# Shaping a Minibinder Against SufE

Our target was SufE from Methylobacteriaceae, a protein associated with iron-sulfur metabolism. The site on it combined a helical surface rich in acidic side chains, a neighboring hydrophobic patch, and a rim of polar loops and basic residues.

The target sequence: MLPPIDTIIENFEIVEDDDMRLEYLIELGRALPPMPESERTEANRVHGCESQVWIDTKAEPSDGTPRLVLHGFSDSFIVRGFVALMVALYTGKTPREAAETDGLDLFRQLRFGAHVTSKRSNGVRAMAERIHRDAVRLAAGA

The starting design, a minibinder of 64 residues: MKKSKKEQIEERLKKLYKDLFDYFKEKHPEEIAEMVSMEGLSEDERNEKFHKALPILLDRFEPQ

Backbone model:
């Protein structure tokens, strides 16, 4: 089970070097709930990554206000970690809150080393853009 | 007596290293033997060697 996003951010501040940040990211990816193969569909597929990425974004009722529930997976240890960051950042937000959240800014805030960022920034952008589009759609009630 | 939050995270990462080491040893045993000589090493020494090899193994054998 993933920790809350604020705990994740705090833990990244505690781990001091690029190697430990990478390893913590991989640990987060391993904590993702399994994504059933029935959910690993083309509709859930996020393109723009060399690895395979799936993200399913739904809104579920919570005390009269819909809130997002994200599921995701990747076949890459590193990219699965970024999926976990997106899941932790966006799950529990309303669709409107999610549409106003900059997932790419979180990626930059955590300051991964250049070897990680140079190869993965386009994929993180693609994931954040996909979640934004889904959040806008869900906010509109469609 | 009390472990710092940093020490607690580092202990969890040692378990991660073991799991990833076992994964790469199973999937790529010849590469592990070449990059990480393991006989006669303590767990800490093995973890340190694997820690340095891990970015290379990820870059070589995992999708980007």
């Amino acid at each position: 089970m993933l920790p809350p996003i604020d705990t994740i951010i705090e833990n990244f501040e505690i781990v001091e070097d690029d190697d430990m940040r990478l390893e913590y990211l991989i640990e987060l990816g391993r904590a993702l709930p399994p994504m059933p193969e029935s959910e690993r569909t083309e509709a859930n597929r996020v393109h723009g990554c060399e690895s395979q990425v799936w993200i399913d974004t739904k809104a579920e009722p919570s005390d009269g206000t819909p809130r997002l529930v994200l599921h995701g997976f990747s076949d890459s240890f590193i990219v699965r970690g970024f999926v976990a960051l997106m899941v932790a950042l966006y799950t529990g937000k309303t669709p409107r809150e999610a549409a106003e959240t900059d997932g790419l800014d979180l990626f930059r805030q955590l300051r991964f080393g250049a070897h990680v960022t140079s190869k993965r920034s386009n994929g993180v952008r693609a994931m954040a853009e996909r979640i934004h589009r889904d959040a806008v759609r869900l906010a509109a009630g469609a | 007596m009390k472990k710092s939050k940093k020490e607690q995270i580092e202990e969890r990462l040692k378990k991660l290293y073991k799991d990833l080491f076992d994964y790469f040893k199973e999937k790529h045993p010849e590469e592990i033997a070449e990059m990480v000589s393991m006989e006669g090493l303590s767990e800490d020494e093995r973890n340190e060697k694997f820690h340095k090899a891990l970015p290379i193994l990820l870059d070589r054998f995992e999708p980007q």

Every structure and binding effect here was computed, and none was measured.

The binder approached the site with its first helix, its third helix and its C-terminal tail. In each round, a script made substitutions in the best design so far, which we'll call the reference. Substitutions always refer to binder residues.

## The periphery and the tail

In round 1, N47D appeared to leave the binder no better or worse at binding in the model. This position on helix 3 had no lasting contact with the target as either asparagine or aspartate, so the added charge probably had little to act on. The starting design remained the reference.

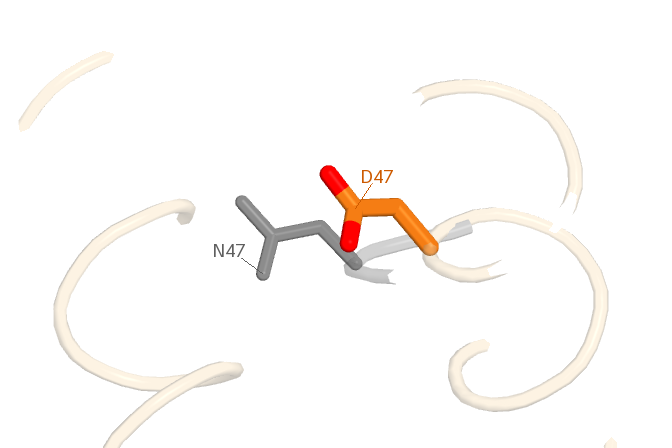
N47D, with the old side chain gray and the new one orange; target residues, blue in close-ups, are too distant to appear here. These views use one predicted model apiece and draw its polar contacts as dashes; the description keeps to bonds found in a majority of the models.

Round 2 tried E62D in the tail, a predicted improvement. The glutamate had rested against target F77. Aspartate kept that contact, added contact and a hydrogen bond with target S76, and hydrogen-bonded to the backbone of target F77 and I78. Binder L58 also gained target L22 and I26, although binder Q64 lost its hydrogen bond to target R120.

Notice that the charge stayed the same. A side chain shorter by one carbon plausibly put the carboxylate where the target's backbone amides could reach it. E62D entered the reference.

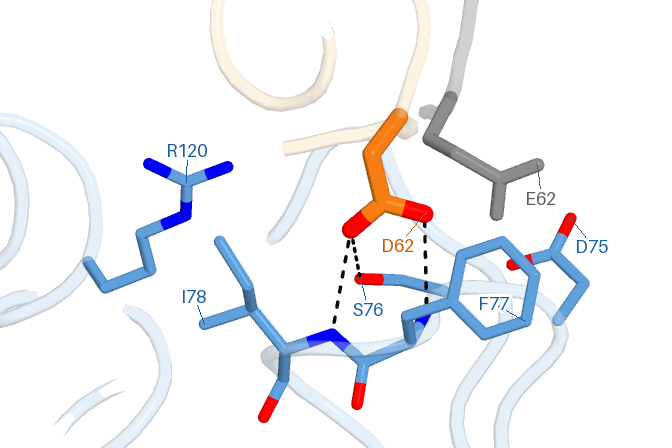
E62D beside target D75, S76, F77, I78 and R120.

As for K5R in round 3, the binder was predicted to bind about as well as before. On helix 1, both lysine and arginine formed a salt bridge with target E10 and touched target I14. Arginine's extra hydrogen bond to target N11 brought no evident benefit, and lysine stayed.

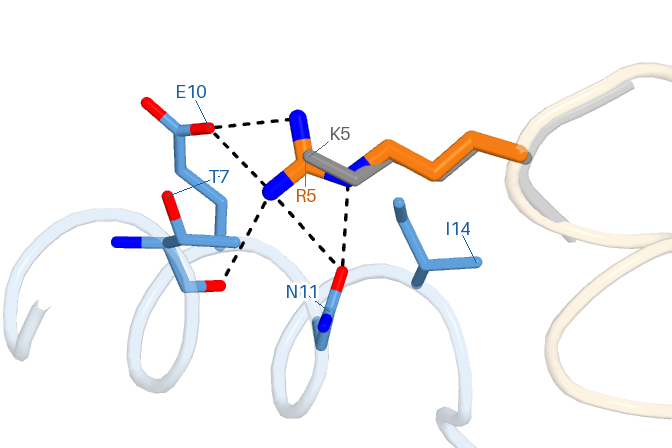
K5R with target T7, E10, N11 and I14.

Under L20I/P63H in round 4, predicted binding was far worse. On helix 1, position 20 traded target F77 for I26. In the tail, proline had nestled against target S51 and S76, with a backbone hydrogen bond to the latter, while histidine only grazed target E50, S51 and R120. Losing proline's rigidity may have loosened the tail, but either substitution could have contributed. Neither was kept.

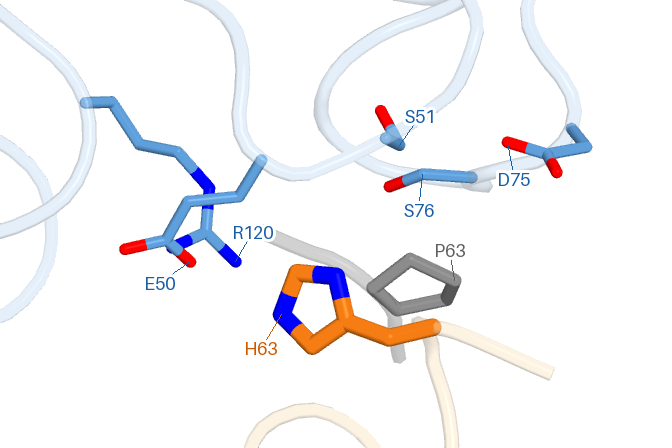
P63H near target E50, S51, D75, S76 and R120.

Taken together, I9F/Q64V in round 5 appeared to disfavor binding in the model. On helix 1, isoleucine had touched target N11 and V15, whereas the larger phenylalanine met target V15, M20 and Y24. At the tail's tip, glutamine had lain against target E50 and K119. Valine kept the latter contact and made backbone hydrogen bonds with target E50 and S51. These contacts did not readily explain the decline, and the pair was dropped.

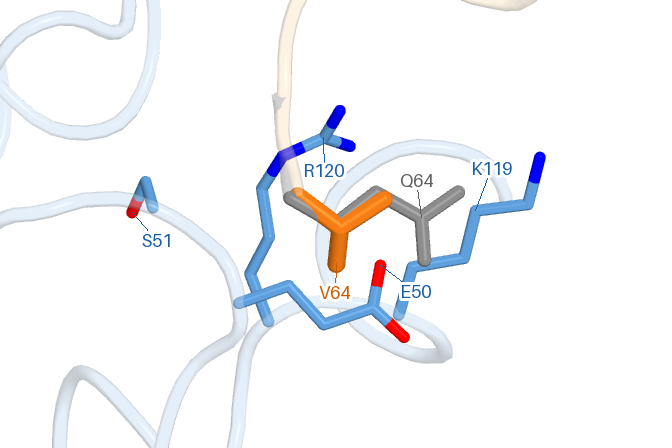
Q64V among target E50, S51, K119 and R120.

## The face of helix 1 and its neighbors

In round 6, L20M appeared to leave modelled binding no stronger or weaker. Methionine leaned on target F77 just as leucine had, suggesting that either hydrophobic side chain could cover that ring. The reference kept leucine.

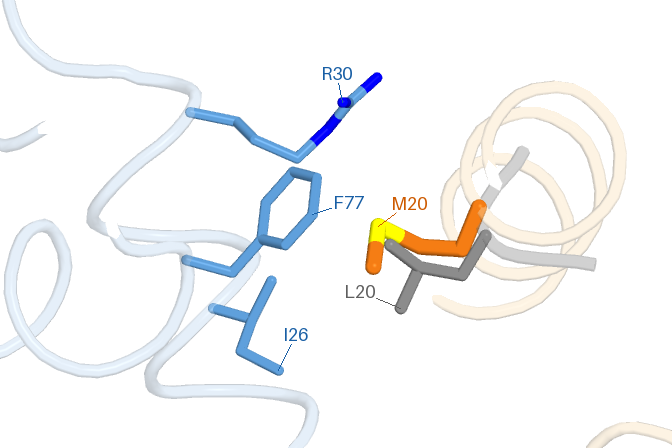
L20M facing target I26, R30 and F77.

Round 7 brought L16H/H51E, a probable impairment by the prediction. On helix 1, binder L16 had spanned target E23, I26, E27 and R30. Histidine hydrogen-bonded to the last two but gave up the first two. On helix 3, binder H51 had touched target D19 and hydrogen-bonded to target E23, whereas glutamate found no stable partner. Binder Y17 also lost its hydrogen bond to target E23.

Reduced hydrophobic coverage and repulsion from an acidic surface were both plausible causes. The pair was set aside.

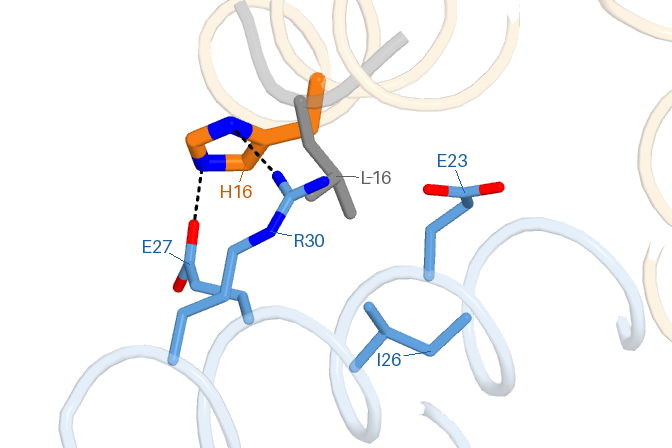
L16H opposite target E23, I26, E27 and R30.

With R12K in round 8, the binder ended up with about the same predicted binding. Arginine on helix 1 had formed a salt bridge with target E27, which the shorter lysine scarcely reached. That bridge therefore seemed dispensable here, though the reference retained it.

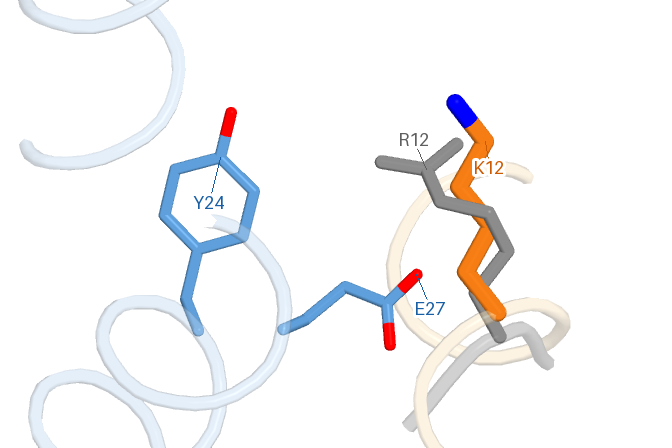
R12K near target Y24 and E27.

Under Y17R/Q64S in round 9, computed binding was far better. On helix 1, tyrosine's hydrogen bond to target E23 became a salt bridge from arginine. In the tail, where glutamine had rested on target E50 and K119, serine hydrogen-bonded to target E50 and touched target K119 and R120. Elsewhere, binder F24 reached target F77, binder H51 reached target M20, and binder D59 gained a backbone hydrogen bond to target K119.

A positive charge likely suited the acidic helix, and a small hydroxyl may have suited the polar rim, but we cannot divide the credit. Both joined E62D in the reference.

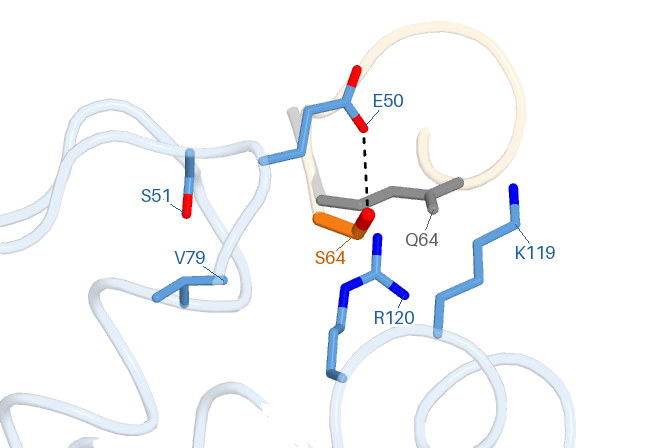
Q64S among target E50, S51, V79, K119 and R120.

Taken on its own in this new reference, L20M in round 10 appeared neutral for predicted binding. Leucine now touched target I26 and F77, while methionine kept only the latter. Binder F24 also slipped off target F77, at no apparent cost. Leucine stayed.

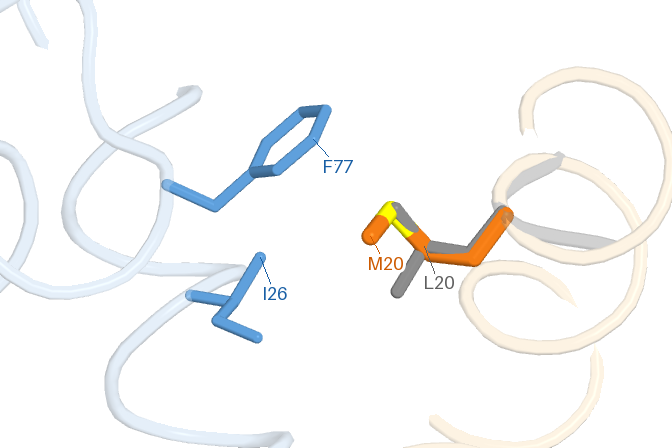
L20M beside target I26 and F77.

## Helix 3 and the adjoining tail

In round 11, P55V/S64F appeared to leave the binder worse at binding in the model. On helix 3, proline had touched target L22, and valine met target H115 instead. In the tail, phenylalanine replaced serine's hydrogen bond to target E50 with backbone bonds to target E50 and S51. Binder D59 lost its backbone bond to target K119, and binder F24 left target F77.

As in round 5, a hydrophobic tip accompanied a decline, though again with a second substitution present. The reference was unchanged.

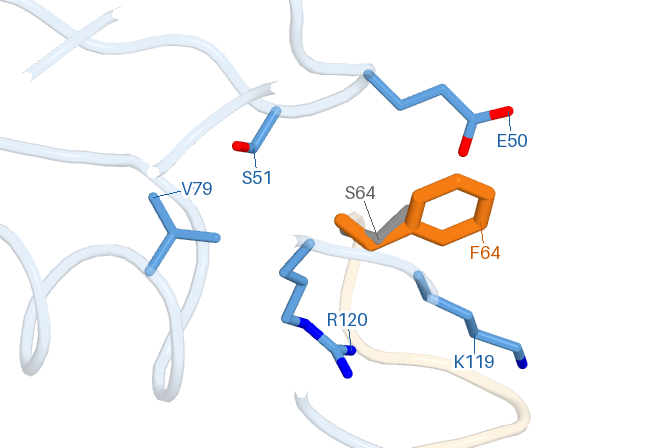
S64F with target E50, S51, V79, K119 and R120.

Round 12 tried E43D, a predicted wash. Neither acid at this helix 3 position engaged the target consistently. The same shortening that helped at binder position 62 apparently had no partner to exploit here, and it was not kept.

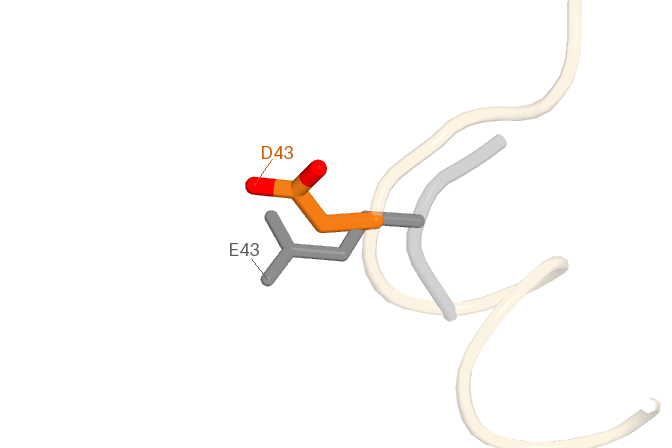
E43D, with no target residue near enough to show.

As for L58D in round 13, predicted binding ended up far worse. This helix 3 leucine had sat against target L22, I26, F77 and I78. Aspartate abandoned the first two and hydrogen-bonded to target S76 and the backbone of target F77 and I78. The salt bridge from binder D19 to target R30 also disappeared.

Why didn't the new hydrogen bonds compensate? Placing a charge against a hydrophobic patch probably carried a large desolvation cost, and binder D62 already used those same partners. Leucine was retained.

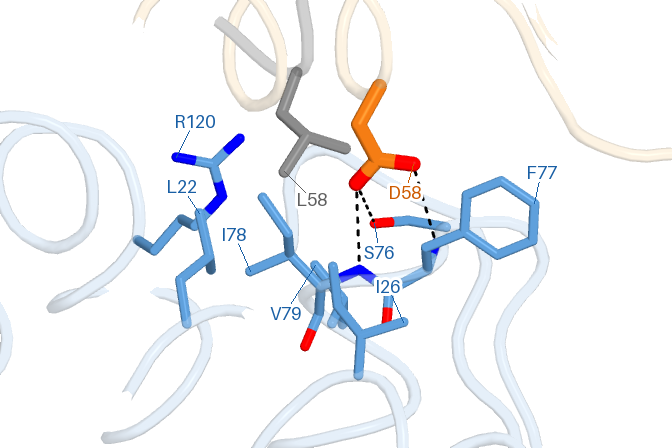
L58D amid target L22, I26, S76, F77 and I78.

Under L54K/L58F in round 14, modelled binding was far worse. Lysine added a salt bridge to target E23, which binder L54 had simply touched, and phenylalanine kept the hydrophobic partners of binder L58. However, binder D19, F24 and H51 lost their packing against target R30, F77 and M20, respectively. A bulkier ring might have shifted the helices, or lysine might have fitted poorly. The contacts did not settle the matter, and both were discarded.

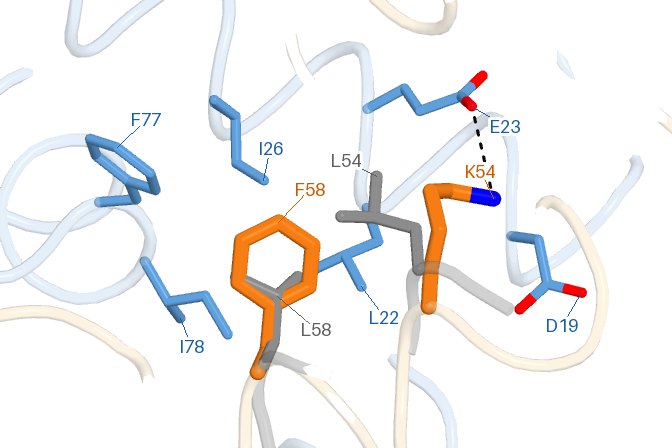
L54K/L58F with target D19, L22, E23, I26, F77 and I78.

## Helix 1 and the outlying surface

Taken on its own, L16Y in round 15 was predicted to disfavor binding. Tyrosine kept leucine's contacts with target I26, E27 and R30 but lost target E23, and binder D19 no longer lay against target R30. Like histidine earlier, a flat, partly polar ring may have fitted this space less well. Leucine stayed.

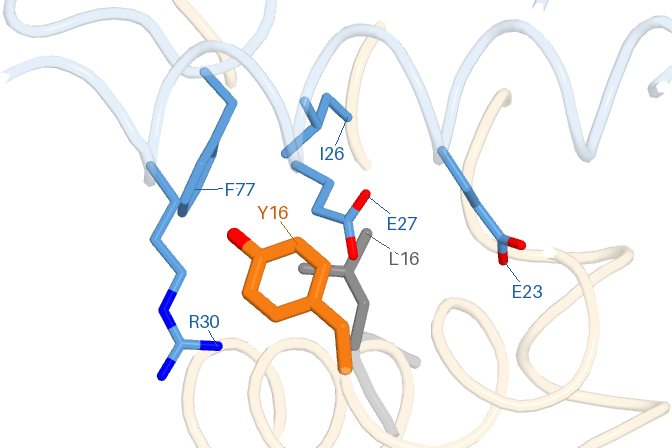
L16Y opposite target E23, I26, E27, R30 and F77.

In round 16, L20M/E43D appeared to leave computed binding where it was. Methionine this time preserved leucine's contacts with target I26 and F77, although binder F24 again lost the latter. Binder position 43 remained unengaged. The result matched those of the separate substitutions, and neither was adopted.

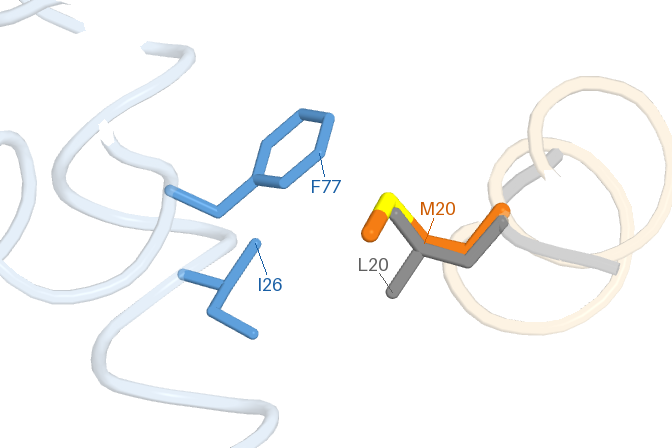
L20M next to target I26 and F77.

Round 17 tested K25L, a probable wash in the model. Neither lysine nor leucine at this helix 1 position held a contact with the target, which likely explained why removing the charge mattered so little. The reference stood.

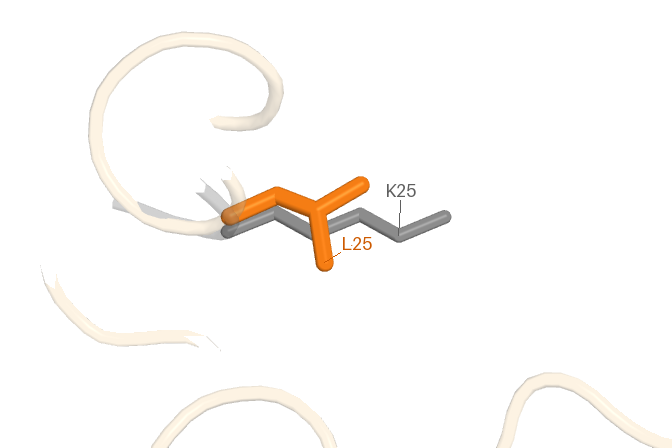
K25L, with no target residue close enough to appear.

## What the predictions favored

The best design was the reference from round 9, carrying Y17R/E62D/Q64S. Its predicted binding was far better than that of the start, and its interface was modelled with confidence.

Its sequence: MKKSKKEQIEERLKKLRKDLFDYFKEKHPEEIAEMVSMEGLSEDERNEKFHKALPILLDRFDPS

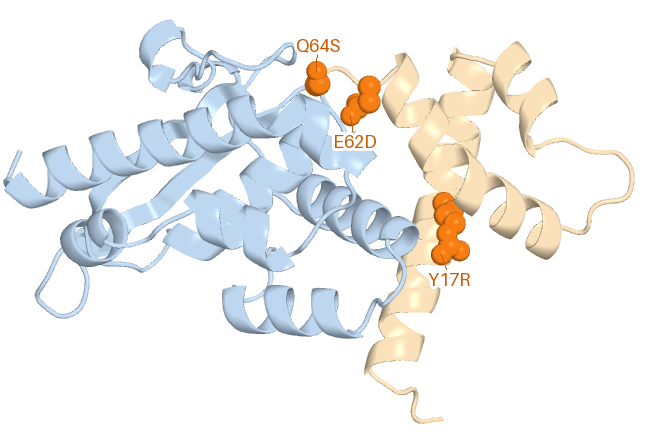
The whole final complex, with the target pale blue, the binder pale orange and the Y17R/E62D/Q64S side chains as orange spheres.

So what did this target want? At the center, the predictions favored aliphatic side chains: binder L58 against target L22, I26, F77 and I78, and binder L16 across target I26 and its charged neighbors. Binder position 20 accepted leucine or methionine. Binder L13 and Y23 added packing but were never varied.

Around that center, they favored well-placed polar groups. The clearest case was aspartate at binder position 62, bonding to target S76 and the adjacent backbone. Arginine at binder position 17, facing target E23, and serine at binder position 64, facing target E50, were favored as a pair. Binder I9, H51, L54, P55 and P63 seemed prudent to keep, although each was replaced only alongside another substitution.

The predictions argued against a negative charge at binder position 58 and tyrosine at 16, and more tentatively against an aromatic ring at 58, an acid at 51 or a hydrophobic residue at 64. Exchanging lysine and arginine at binder positions 5 and 12, or altering residues away from the target, made little difference. Extra hydrogen bonds alone did not ensure better predicted binding. The favored designs improved their polar contacts while keeping the hydrophobic center intact.